The target is hydroxymethylbilane synthase from Pentapetalae, possibly a single domain of it.

Target sequence: MNYGKLPSFINHEETRLAIACERAFLEKLNGSCRTPIAGYACKDKDGNCMFKGLVASPDGTRVLETSRKGSYDFEDMVSMGRDAGEKLLSRAGPGFFDS

Starting binder sequence: MSDEEFYKEAEELFYKYYDEFMEIVKKNGKSEPELMIEFRKFLRKNGVEDSELISYVANLFIFYLENQ

Here is the predicted structure of the unmutated complex.
Amino acid sequence: MNYGKLPSFINHEETRLAIACERAFLEKLNGSCRTPIAGYACKDKDGNCMFKGLVASPDGTRVLETSRKGSYDFEDMVSMGRDAGEKLLSRAGPGFFDS
Amino acid sequence: MSDEEFYKEAEELFYKYYDEFMEIVKKNGKSEPELMIEFRKFLRKNGVEDSELISYVANLFIFYLENQ
């Protein structure tokens, strides 16, 4: 049982920035609900942003992944998500999301 | 909804579904993005519809696991 006193753990502003990075990634990759797509961003122990992104083809036969590291601030994190998404979109090619 | 209402709802969902999230984690071989996919799918199946809230709760839980 873990009861709801985690104020030092929960940093809502930090999490909002992480979501912005992850959303930028999803938006670059079309954002389709039917394609397995996700990113995860967090602050590392040095205060940097670590990001991991993943996309799978609709039939699940191909999985592409990438990662990024950078500054933990809004502008850089949105750019990081977009760049990661662009990279995976380029690797996926035109037919990856069809089926 | 205000930021305060959003954060309160996110925290409530975190605690409401803690055991179910832990069951998902027990599955071997899930990376953080794969856990995000599974947590979001679980939350949508259980009636949470706001995509930002869903992503927020999922992200919060993974961060919790890695910073215990």

All structures here are models, and the effects on binding are predicted from their interfaces, not measured.

## Candidate 1

With E11S and M36I, predicted binding comes out far weaker than for the starting binder, which remains the parent, the best design so far. On binder helix 1, E11 hydrogen-bonds to target H12, whereas the shorter serine lies against target L6. On helix 2, I36 keeps methionine's contact with target Y40 and adds A38. Target R16 also loses its salt bridge and packing, so the cost may extend beyond the substituted sites.

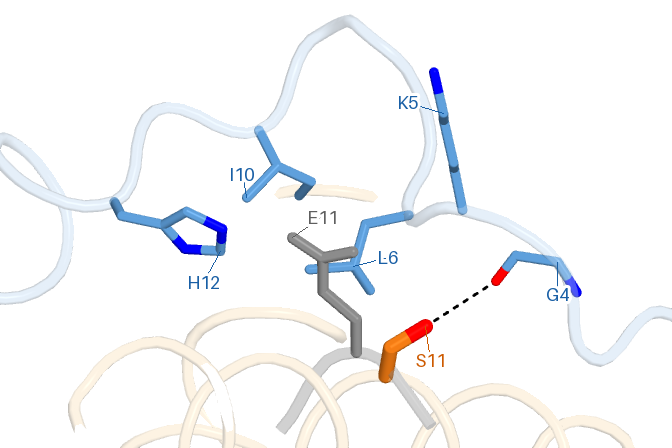
E11S near target L6 and H12, with the old side chain gray, the new one orange and target residues blue. Dashes in these pictures mark polar contacts in a single prediction; some don't hold up in repeat predictions, and the text doesn't count them.

## Candidate 2

When E11N and Y15F are introduced into the parent, predicted binding is greatly weakened. Asparagine shortens and neutralizes the partner of target H12, while phenylalanine removes the hydroxyl from a ring resting on target L6. The variant cannot be placed reliably, so the new contacts are unknown.

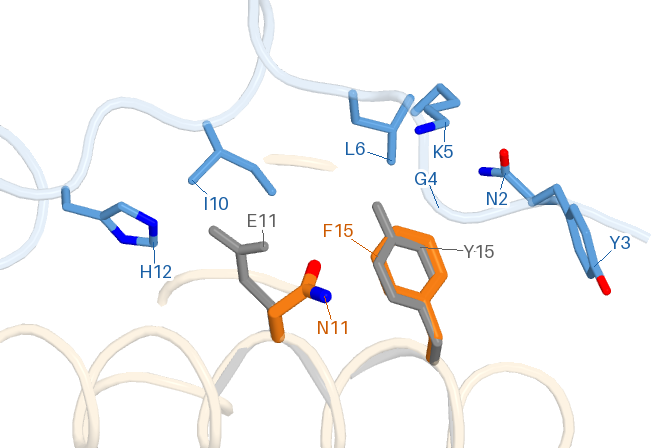
Y15F and E11N near target L6 and H12, with the variant laid onto the parent's pose.

## Candidate 3

Binding-wise, the D3N/Y18N/E32S variant is predicted to be badly impaired. Binder D3 and E32 pair with target R16 and K52, respectively, while Y18 has no steady partner. Removing both charges may contribute, but no dependable pose emerges to show it.

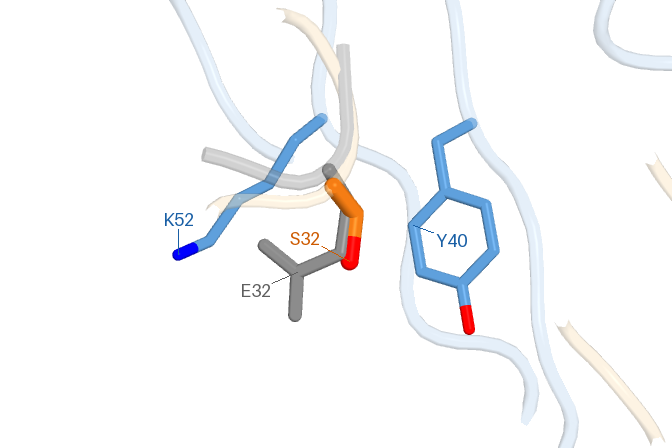
E32S beside target Y40 and K52.

## Candidate 4

As a variant of the parent, E11D/Y18F/N67M is expected to be a much weaker binder. Aspartate keeps the charge but only grazes target H12, and the hydrogen bond goes. Binder F18 finds target Y3, while M67, like the asparagine before it, merely brushes target F9. The salt bridge to target K52 also disappears, and the new packing apparently does not compensate.

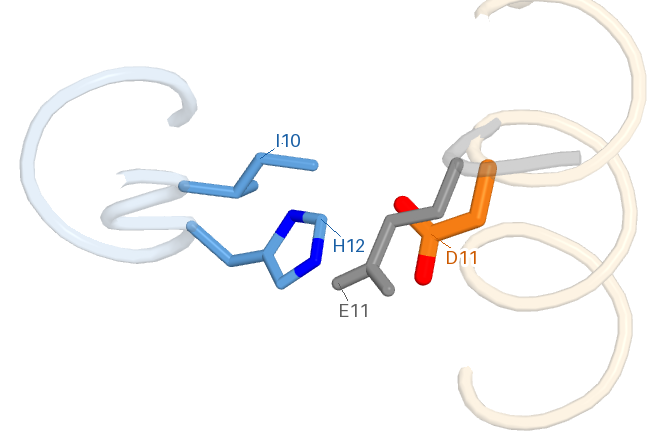
E11D beside target I10 and H12.

## Candidate 5

With F14V, E32R and Y64F in place, predicted binding falls sharply. In the parent, F14 skims target L6 and Y64 rests on target F9. Arginine at 32 would put a positive charge beside target K52, a plausible liability, though the pose is too uncertain to confirm it.

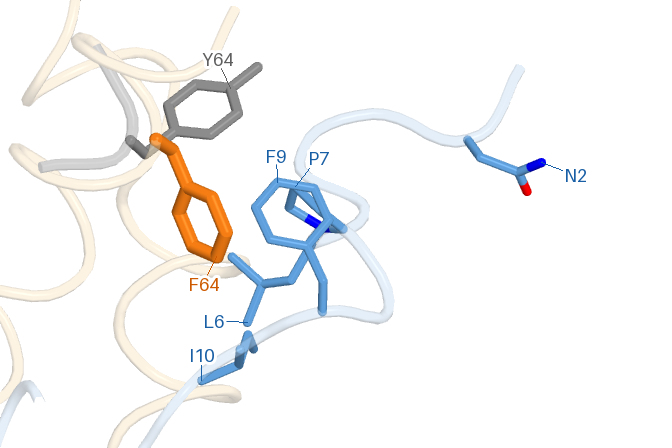
Y64F near target F9 and I10.

## Candidate 6

With Y15E, I37A and Y64S, computed binding comes out far below the parent's. These substitutions strip large side chains from target L6, the P36–A38 stretch and F9, respectively. The combined loss of nonpolar surface may explain why no convincing complex is found.

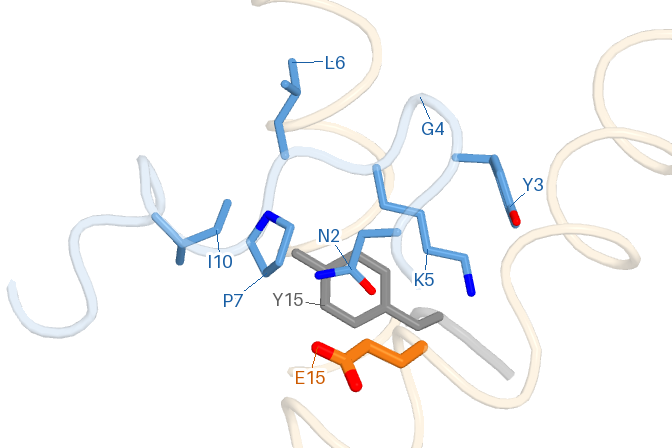
Y15E near target G4, K5 and L6.

## Candidate 7

Introducing Y7I, R40L and S55T severely weakens predicted binding. Binder Y7 lies on target H12 and R16 and hydrogen-bonds to E13, binder R40 bonds to the backbone of target I37, and binder S55 touches target I19. Isoleucine and leucine side chains cannot make those hydrogen bonds, although without a trustworthy pose the cause stays open.

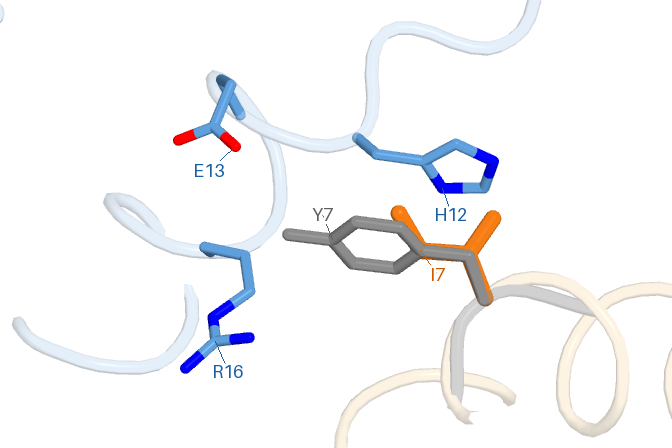
Y7I near target H12, E13 and R16, with the variant laid onto the parent's pose.

## Candidate 8

The L60D/I62N variant is heavily impaired in predicted binding. On binder helix 3, L60 covers target I10 and I62 meets target Y40. No reliable pose results, perhaps because short polar groups are costly to bury against these surfaces.

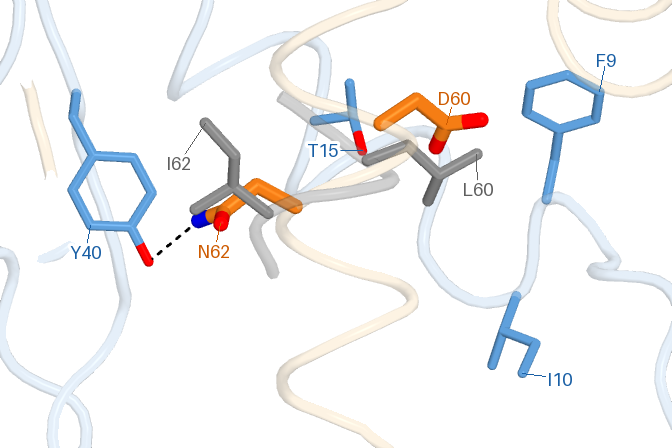
L60D and I62N near target I10 and Y40.

## Candidate 9

As a variant of the parent, Y15E/N59H/L60F is predicted to be a stronger binder. Binder H59 keeps asparagine's hydrogen bond to target E22 and its contact with Y40, trading I19 and a backbone bond to A41 for packing on T15. Binder F60 reaches target L6 instead of I10, and E15 moves from target L6 to G4.

The new rings may fill the interface better, even though the salt bridge from binder E52 to target R16 is lost. No substitution can be credited alone, and all three carry into the new parent.

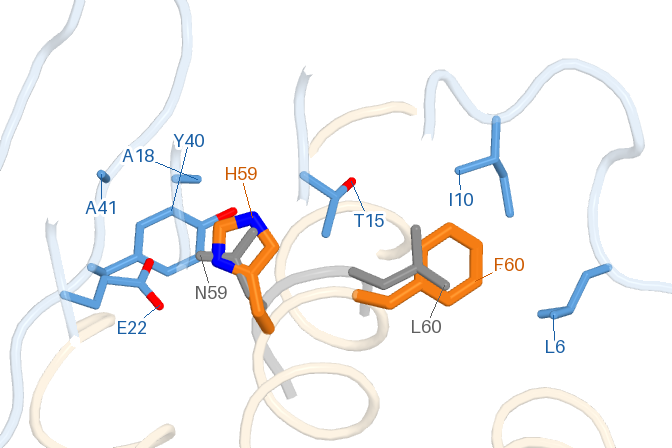
N59H and L60F among target L6, T15, E22 and Y40.

## Candidate 10

With F14M, E32Y and I62K in place, modelled binding drops steeply. Binder F14 only grazes target L6, but E32 and I62 both lie on target Y40. Adding bulk and a positive charge there, near target K52, may be unfavorable, though the variant's placement is unresolved.

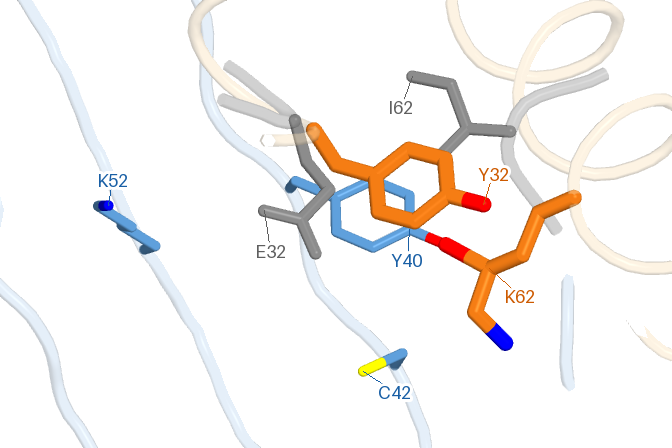
E32Y and I62K near target Y40 and K52.

## Candidate 11

With P33M and E34P, predicted binding comes out about equal to the parent's. Methionine extends proline's contacts with target A38, K52 and L54 to G39, Y40 and G53. However, binder P34 gives up target L54, and binder E32 loses its salt bridge. Gains and losses seem to cancel, and the parent stays.

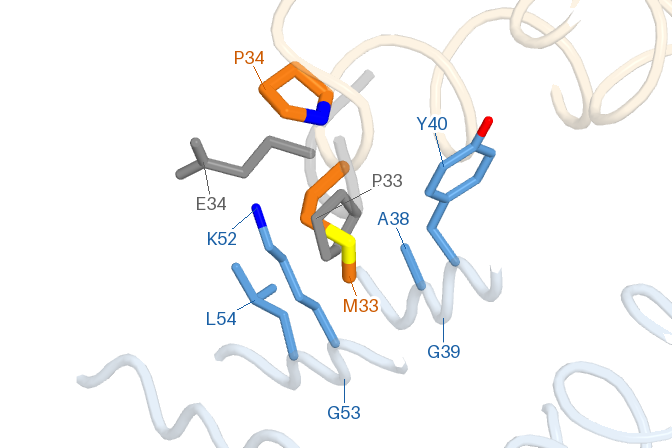
P33M and E34P against target A38–Y40 and K52–L54.

## Candidate 12

When R40H, E52S and H59Y enter the parent, predicted binding is greatly weakened. Histidine may be too short for arginine's bond to the target I37 backbone, and tyrosine may overfill the site by target E22. Binder E52 only brushes target R23. These remain guesses, since no secure pose is found.

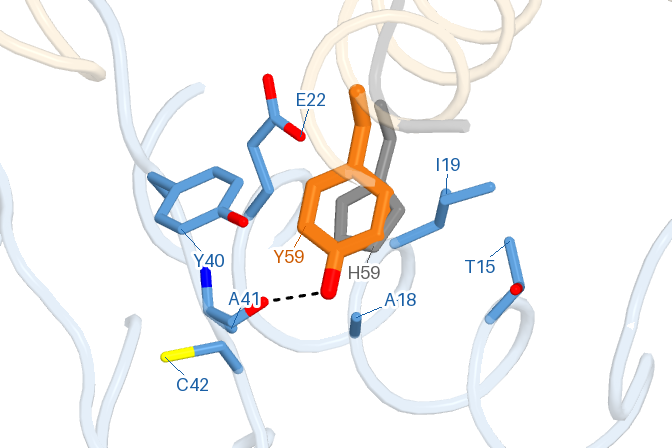
H59Y among target T15, E22 and Y40.

## Candidate 13

Binding-wise, the H59Q/I62R/E66D variant is expected to be severely impaired. Glutamine can still hydrogen-bond but lacks the ring that lies on target T15 and Y40. Arginine replaces a compact hydrophobe against that same tyrosine, which binder E66 only skims. Again, the modelling yields no credible arrangement.

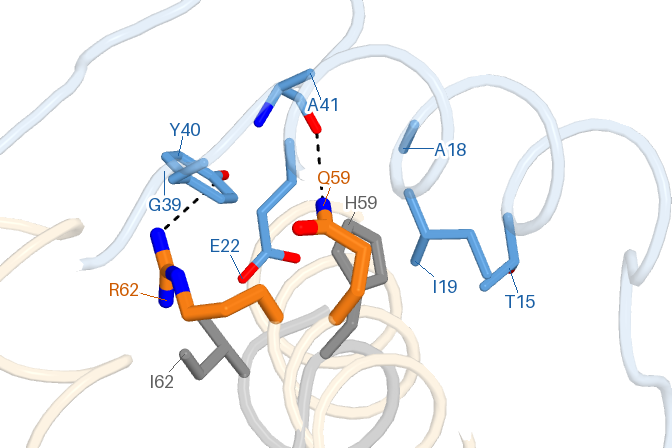
H59Q and I62R near target E22 and Y40.

## Candidate 14

As a variant of the parent, E32Q/Y56W/F60Y is predicted to bind about equally well, and it is not carried forward. Binder Q32 keeps target Y40 without the K52 salt bridge, suggesting that the charge is dispensable here. Binder W56 trades a hydrogen bond to target H12 for broader packing, including H12 and R16. Binder Y60 shifts from target L6 to I10 and T15. This region seems to accept alternative aromatics.

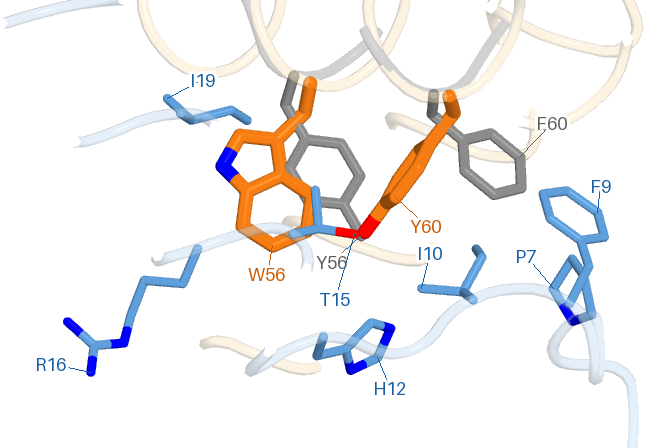
Y56W and F60Y near target I10, H12, T15 and R16.

## Candidate 15

With E4L and K41M in place, predicted binding rises, and this becomes the parent. Neither original residue steadily contacts the target. Leucine just reaches target L6 and methionine stays out of contact, so direct interactions do not explain the gain. Binder Y7 moves from target H12 to I10 and N11, and binder A10 also meets I10, hinting that helix 1 seats differently.

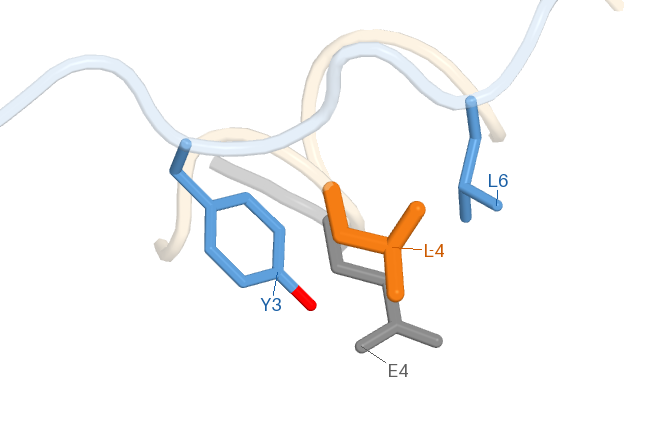
E4L near target Y3 and L6.

## Candidate 16

With E11M, E32N and I37A, predicted binding comes out weaker than for the parent. The pose shifts, with binder M11 on target Y3, L6 and P7, whereas glutamate lay on F9. Binder N32 keeps target Y40 but loses the salt bridge, and alanine at 37 retains only P36 of the target's P36–A38 stretch. Binder Y7 also leaves target I10 and N11, so the new packing probably comes at the expense of better contacts.

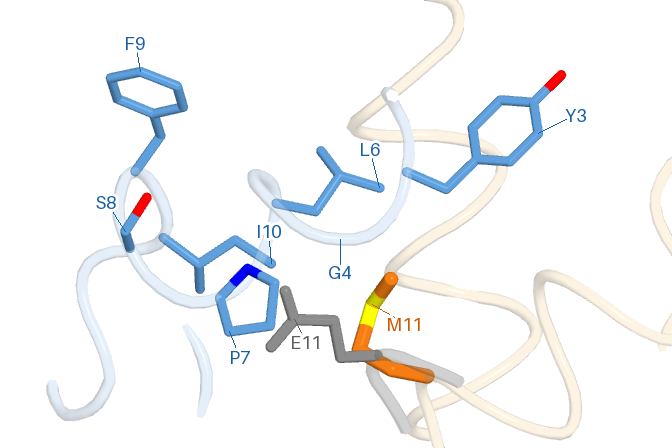
E11M near target Y3, L6, P7 and F9.

## Candidate 17

When E15D and I62Y are introduced, predicted binding is much weakened. Binder D15 touches target K5, where glutamate had no steady partner, and Y62 lies on target Y40 as isoleucine did. Binder Y7 and A10 both lose target I10, which may matter more than the hydrogen bond regained between binder E11 and target H12.

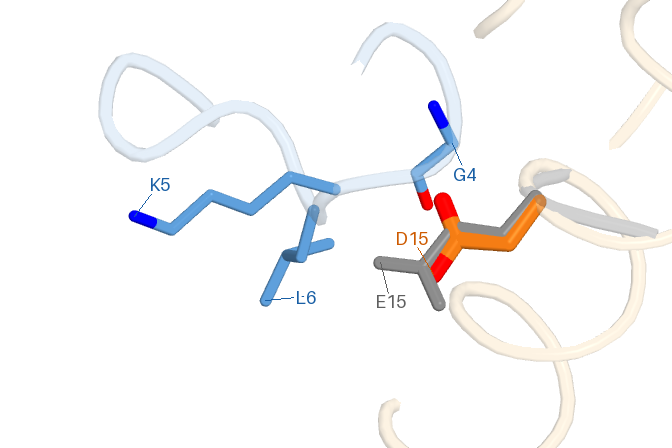
E15D near target G4, K5 and L6, with the parent laid onto the new pose.

## What the predictions favor

The best design is candidate 15, carrying E4L, Y15E, K41M, N59H and L60F. It is predicted to bind far better than the starting binder, with a confidently modelled interface.

Final binder sequence: MSDLEFYKEAEELFEKYYDEFMEIVKKNGKSEPELMIEFRMFLRKNGVEDSELISYVAHFFIFYLENQ

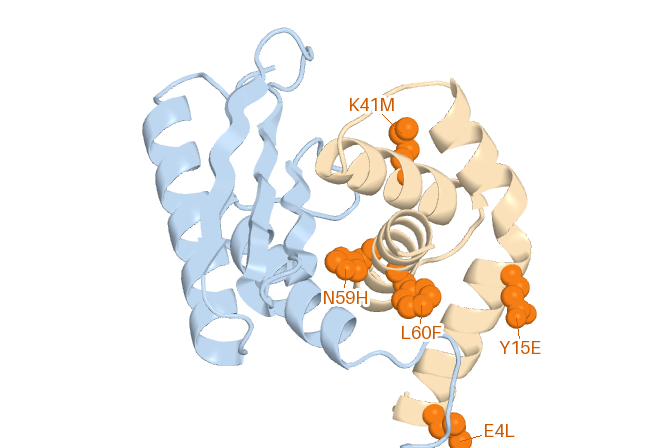
The final complex, with the target pale blue, the binder pale orange and side chains that differ from the start as orange spheres.

The predictions favor aromatic cover over the target's F9–H12 loop and neighboring helix, supplied by binder Y7, F14, Y56, F60, F63 and Y64. Position 59 suits a compact ring that can hydrogen-bond, with histidine lying between target T15 and Y40 and bonding to E22.

The target's strands favor nonpolar packing from binder P33, M36, I37 and I62. Binder R40 reaches the backbone of target T35 and I37, while binder E32 and E52 pair with target K52 and R23. Glutamine at 32 appears tolerable.

Because substitutions always came in groups, the cautions are inferences. The predictions argue against trimming binder I37 or burying a charge at 60, and every candidate replacing E11 or I62 fares worse. Extra contacts near the target's N-terminus also appear to be a poor exchange for packing on its I10.